Substitutions in a minibinder against a bacterial AAA domain-containing protein

The starting design was a 64-residue, three-helix minibinder that sat against a bacterial AAA domain-containing protein, mainly through its second and third helices and the loop between them. All structures and effects on binding described here were computed, and none was measured.

Target sequence: MKVLAVYHNKGGVGKTTTVINLAAALSKKNKRVLVIDLDSQANTTFAAGLVKFQDEIHDNLKDNYIYQVIASRKDYSISDVARKSDFTNPPFYVVPSHIDLMEHEQELIQQPQALTRLLKKLDDVRKQYDVVLIDTPPSLNLYARIALITADYLLIPSDLRPFANEGLRNVRRFVNGVNEFRDSIKKEPIEILGVIASKLGTATKFREYTLPRMIEIVEQQYGFSVLDSKIFERRETSKAIERLKEVGDLLIPDPISILDDDPKSQAAEEFEKLAQEVIQLVHI

Starting design: MLTYKEIKEELKKIFKKNKLKVSDEQLYYAVQAHLSINALKGWNLESIEKFAKKLIKLMRRMRQ

The predicted pose of the binder on its target:
Amino acid sequence: MKVLAVYHNKGGVGKTTTVINLAAALSKKNKRVLVIDLDSQANTTFAAGLVKFQDEIHDNLKDNYIYQVIASRKDYSISDVARKSDFTNPPFYVVPSHIDLMEHEQELIQQPQALTRLLKKLDDVRKQYDVVLIDTPPSLNLYARIALITADYLLIPSDLRPFANEGLRNVRRFVNGVNEFRDSIKKEPIEILGVIASKLGTATKFREYTLPRMIEIVEQQYGFSVLDSKIFERRETSKAIERLKEVGDLLIPDPISILDDDPKSQAAEEFEKLAQEVIQLVHI
Amino acid sequence: MLTYKEIKEELKKIFKKNKLKVSDEQLYYAVQAHLSINALKGWNLESIEKFAKKLIKLMRRMRQ
């Protein structure tokens, strides 16, 4: 079982779209995928179609999400809280987040064992999953630390623009601090796989002239490898996530992967290539 | 960036302005759909207005 943290210090870089469609593409390659949503905004939980459990009357996620996994020593295993997502076929599993996660940070900071509980509980499911993707909050908080302490590998979605590149220095400093903690528990340093060029414009001049220079800057000036796979911003991908279904007089979110909605699209091919590159890099 | 409660109140105002009566359950799922659809783009007044315009058309069609 390989654990990948998907993280950038800056938001708006295409992280959640990349996580959920990478999970779908890995599942279509017959990998047993677990997604862990550690972001209190719960964007990956919503994109996975789990929103129907988060009302005040019918919200069973409040008592059964990533918080209970981190907060409880022996109760709330990964298997107790993981939920099947029909975002893609074959389905993958999600440990959901909830908006209340942020309210618990100060309590959990006072519990030294909170930093390693996810790591320990993931060991109990190592035979059930081939790959774990951790959707990591764009911050330096406790939950971001937990993700980077737990993971074997780091993937960094970025739009390669100056604002996101400024965040890469913060990522390196954060990784260095996390590696000091990992060393104190006799865990190897996290392996940085590289930057995933994400949320890219589709204009020909951008792809041919601007994008190669942006990649060179990230590699030469910021010292991160950039993956071969490129994720372009495409309306088809967002339309699949934005899908609604009618249930009586209700309009309910019914998101689906681009790989199921339009498997011959350029967007689907991009995520399939990314999944293949990740499989080769982490040997799954 | 708007909170869950602020999004809910803005959607209520837009539905009332368009003379669309919604149940508490319909409003709940409208908020959830806006959160899901715009999670990657951000939750602001512009995203609420664009989403509500689309949603009102769909809801009116369902009531025919």

Much of the binder lay along the target's strands and loops from Glu242 to Pro253. From helix 2, Gln26 hydrogen-bonded to target Asp249, Tyr29 rested on target Leu250 and Ile252, and Ala33 met target Pro253. From helix 3, Leu55, Leu58 and Met62 gathered around target Leu251. The binder's loop reached a second patch, including target Thr16 and Asn43, while its Lys41 formed a salt bridge with target Glu242.

The first mutant carried I37F in helix 2, where the isoleucine had touched target Glu242 and Leu244. It ranked far better than the start and became the incumbent. Phenylalanine kept both neighbours, and binder Ala39 gained a contact with target Ala47. The flat ring probably fitted the leucine and the aliphatic stem of the glutamate better than a branched side chain did.

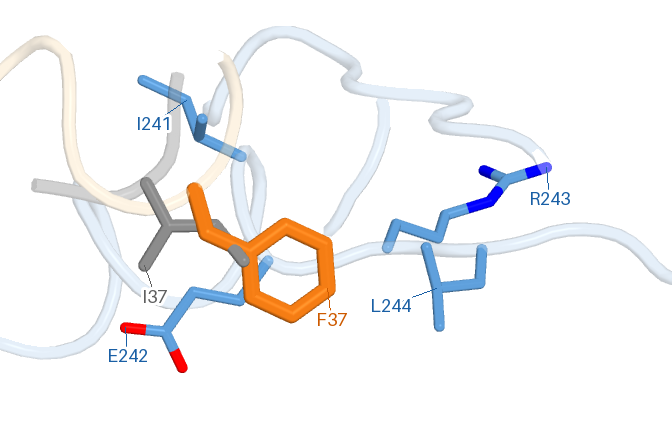
I37F beside target Glu242 and Leu244, with the old side chain in gray, the new one in orange and target residues in blue. Dashes in these pictures mark polar contacts in a single prediction; the text counts only contacts that most of the models share.

E25K+A39D changed a helix 2 glutamate that lay against target Leu250 and a loop alanine that touched target Phe46 and Ala47. Predicted binding was greatly reduced, and the mutant could not be placed reliably on the target. A carboxylate may have been poorly tolerated in the alanine's nonpolar surroundings, but its effect could not be separated from the charge reversal at position 25.

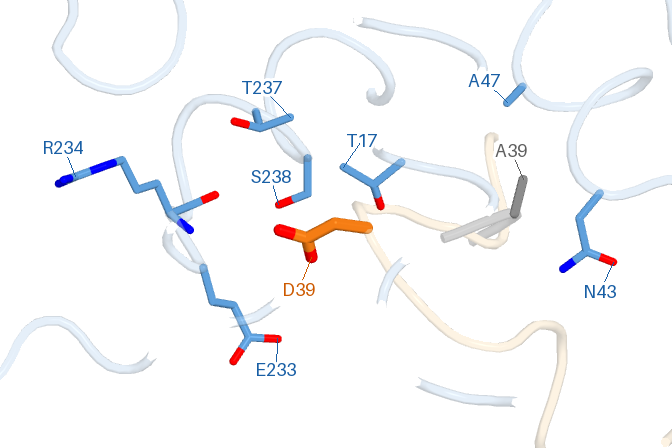
A39D overlaid on the incumbent's pose, near target Thr17, Asn43 and Ala47.

Q26H replaced the helix 2 glutamine that hydrogen-bonded to both the backbone and the side chain of target Asp249 and touched Leu250. The mutant ranked worse. Histidine stayed against both residues and still bonded to the aspartate, but the backbone bond was gone. A rigid ring seemed less able than a flexible amide to satisfy both partners.

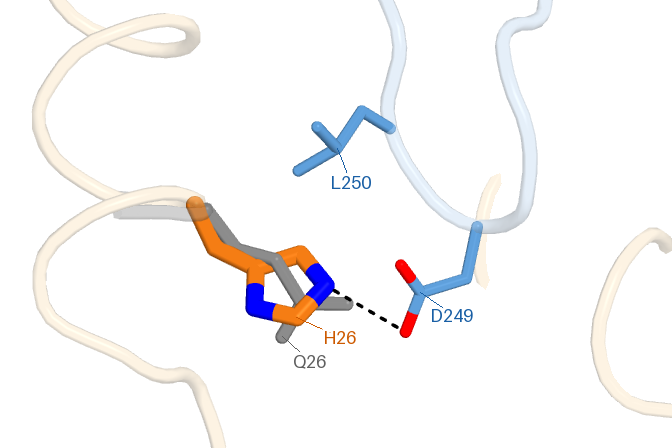
Q26H with target Asp249 and Leu250.

A33Y put a tyrosine in helix 2 where alanine's methyl group had met target Pro253. The modelled interaction became much weaker. The tyrosine retained Pro253, reached target Leu244 and Glu242, and hydrogen-bonded to the latter's backbone. However, binder Ala39, Leu40 and Trp43 lost their respective contacts with target Ala47, Ile241 and Gln41. The bulky ring may have acted as a wedge, gaining local contacts at the expense of the loop.

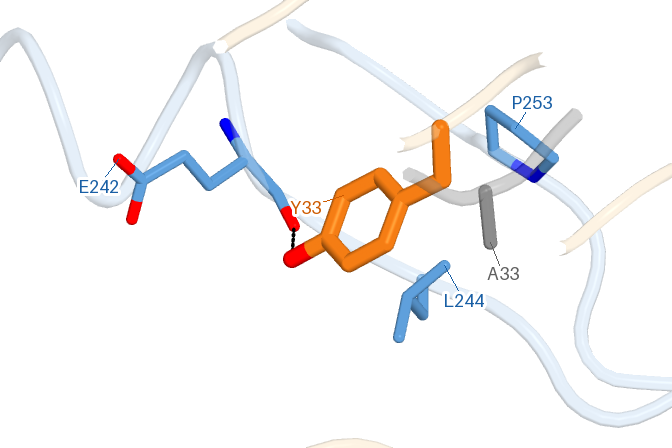
A33Y among target Glu242, Leu244 and Pro253.

F37T exchanged the ring lying on target Glu242 and Leu244 for a small, polar side chain. Predicted affinity was lower. Threonine touched the same residues, but presumably covered less of their nonpolar surface.

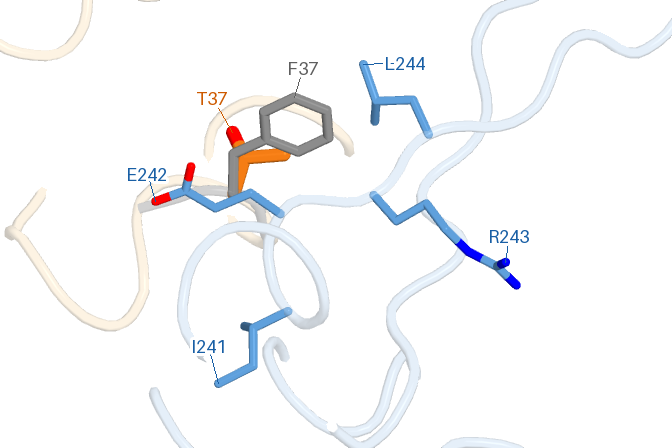
F37T beside the target segment from Ile241 to Leu244.

F37M replaced the same phenylalanine, on target Glu242 and Leu244, with a flexible hydrophobic chain. This mutant ranked far worse than the incumbent, although its partners did not change. Hydrophobicity alone was apparently no substitute for the ring's shape. The contacts did not explain why methionine cost more than threonine.

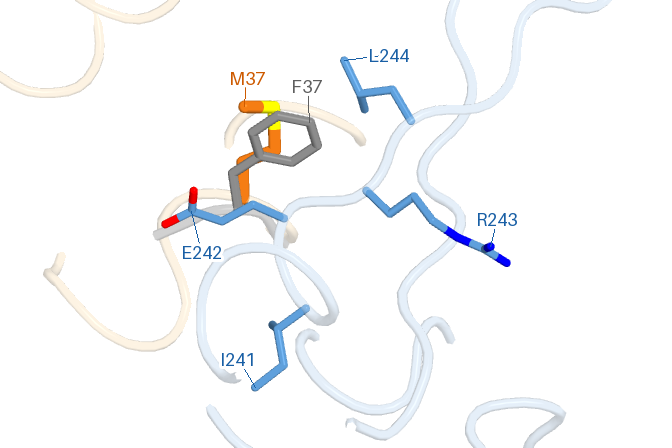
F37M with target Glu242, Arg243 and Leu244.

Y4F+L58I altered a helix 1 tyrosine that only grazed target Gln54 and a helix 3 leucine that rested on target Leu251. The pair was predicted to impair binding. Binder Phe4 now touched target Phe53 and binder Ile58 kept the Leu251 contact, while binder Trp43 parted from target Gln41. Isoleucine branches close to the backbone and may have suited the helix less well, though neither substitution was tested alone.

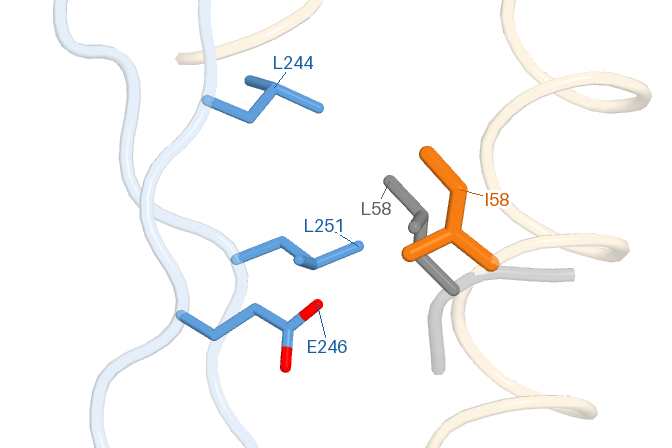
L58I near target Leu244, Glu246 and Leu251.

F37Y added a hydroxyl to the ring that contacted target Glu242 and Leu244. Predicted binding was reduced. Tyrosine kept Glu242 but lost Leu244, and the contacts of binder Leu55 with target Leu251 and binder Trp43 with target Gln41 also disappeared. Making room for the polar tip probably shifted the ring off the leucine. Phenylalanine remained the preferred residue here.

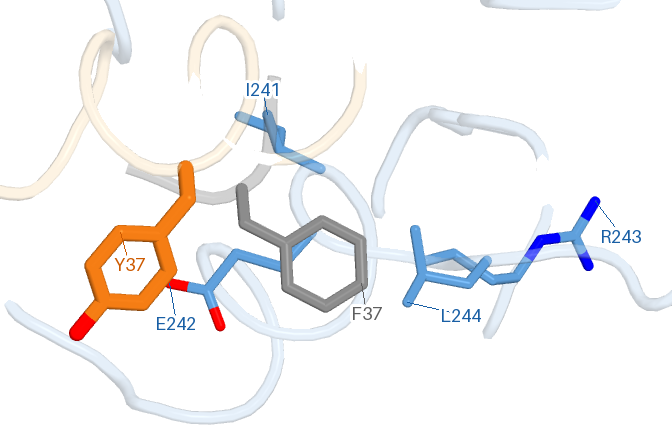
F37Y alongside target Ile241, Glu242, Arg243 and Leu244.

Q26W introduced tryptophan in place of the glutamine that bonded to target Asp249 and lay against Leu250. Predicted affinity was much lower, and no dependable bound arrangement emerged. Taken with the histidine result, this suggested that the site favored a slim amide and accommodated rings poorly, especially large ones.

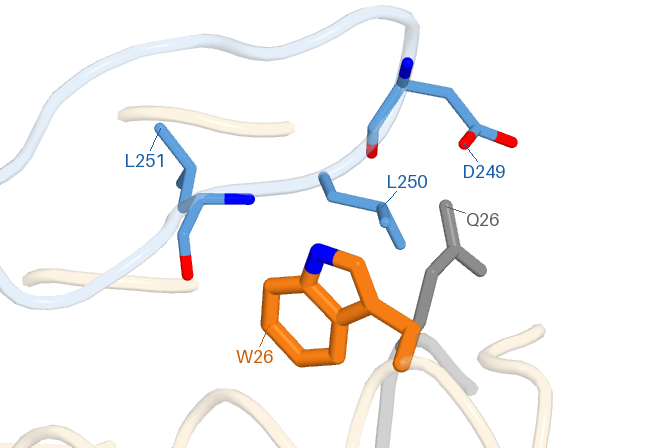
Q26W superimposed on the incumbent's pose, with target Asp249, Leu250 and Leu251.

L55F enlarged a helix 3 leucine that touched target Leu251. The mutant ranked better and became the incumbent, now carrying I37F+L55F. Phenylalanine held the same contact, and binder Met59 joined it on target Leu251. The larger side chain likely filled out the hydrophobic cluster around that residue.

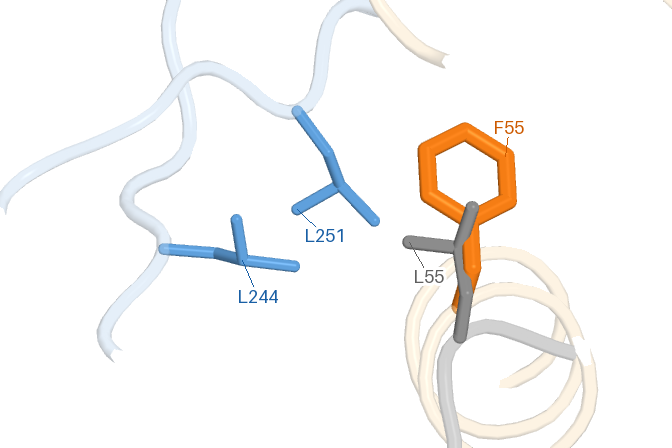
L55F with target Leu244 and Leu251.

F51M changed a phenylalanine one turn earlier in helix 3, which had only brushed target Leu244. Predicted binding was essentially unchanged, and the incumbent was retained. Methionine made no consistent contact with the target, and some contacts shifted elsewhere, mainly around target Asn43. Position 51 appeared peripheral enough to accept either hydrophobic residue.

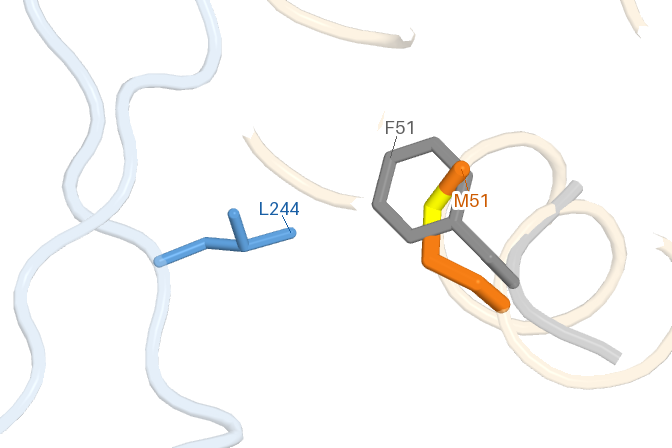
F51M and target Leu244.

F55E placed a glutamate where the helix 3 ring had rested on target Leu251. The modelled interaction got far weaker. Glutamate scarcely reached target Leu244 and Leu251, binder Ser36 lost its contact with target Pro253, and binder Ala39 lost a backbone hydrogen bond to target Asn43. A charge is costly to bury beside leucines, which would fit the order at this position: phenylalanine, then leucine, then glutamate.

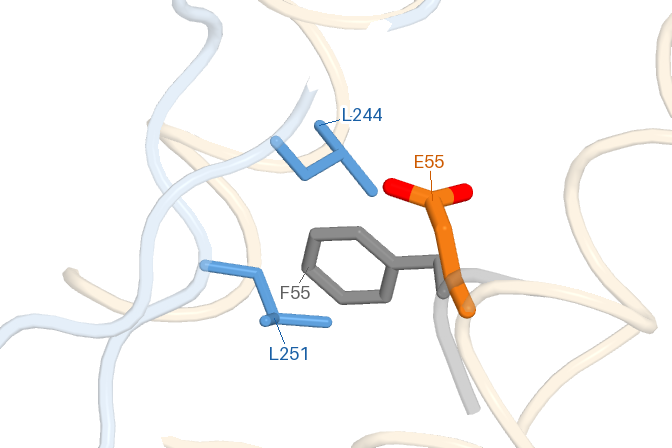
F55E near target Leu244 and Leu251.

Y29R+L40K put positive charges in place of the helix 2 tyrosine on target Leu250 and Ile252 and the loop leucine on target Thr16, Thr17 and Ile241. The mutant ranked far worse, and its position on the target was uncertain. Losing the aromatic cover over the target's nonpolar strand was a plausible cause, but the lysine could also have been responsible.

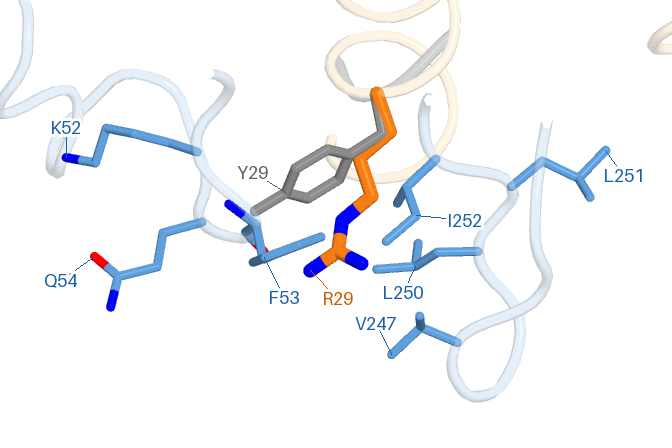
Y29R laid over the incumbent's pose, with target Phe53, Leu250 and Ile252 among the surrounding residues.

S36V+L40G changed a helix 2 serine that hydrogen-bonded to the backbone of target Phe46 and touched Pro253, together with the loop leucine on target Thr16, Thr17 and Ile241. Predicted binding was improved, and both substitutions were carried forward. Valine gave up the hydrogen bond but nestled among target Phe46, Val51, Pro253 and Pro255. Glycine's backbone bonded to target Asn43, as that of binder Ala39 had before, and binder Lys41 gained a hydrogen bond to target Ser238. Valine probably suited the nonpolar hollow, and glycine may have let the loop resettle, but the gain could be assigned only to the pair.

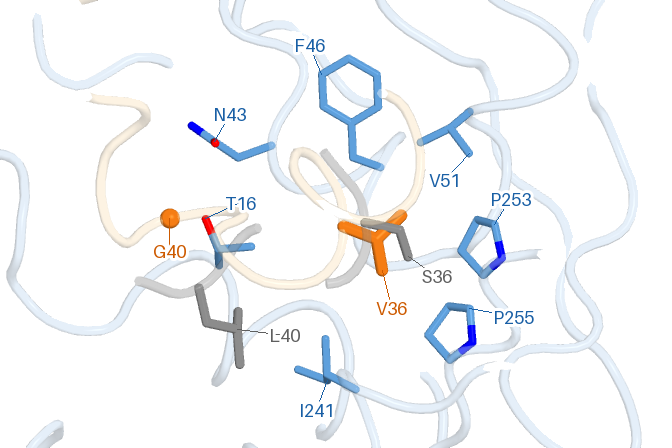
S36V+L40G with target Thr16, Asn43, Phe46, Val51, Ile241, Pro253 and Pro255.

The best design overall was S36V+F37-bearing I37F+L40G+L55F. It ranked far better than the start, and its interface was predicted with confidence.

Final design: MLTYKEIKEELKKIFKKNKLKVSDEQLYYAVQAHLVFNAGKGWNLESIEKFAKKFIKLMRRMRQ

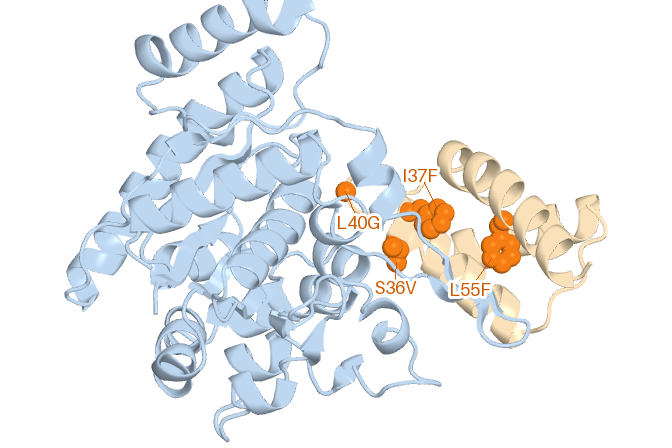
The whole final complex, with the target in pale blue, the binder in pale orange and the side chains that differ from the start as orange spheres.

Taken together, the predictions favored closely fitted nonpolar side chains on the target's leucines and prolines. Phenylalanine was preferred at binder position 37, against target Glu242 and Leu244, and at position 55, where it shared target Leu251 with binder Met59 and Met62. Valine at 36 was favored in combination with glycine at 40. Position 26 did best with glutamine, bonded to the backbone and side chain of target Asp249, and position 33 with a small alanine against target Pro253.

The predictions disfavored rings at binder positions 26 and 33, aliphatic or hydroxyl-bearing replacements at 37, and a negative charge at 55. The paired substitutions that put new charges at 25 and 39, or at 29 and 40, also fared very badly, which argued for keeping charges off the nonpolar contacts of binder Tyr29 and Ala39.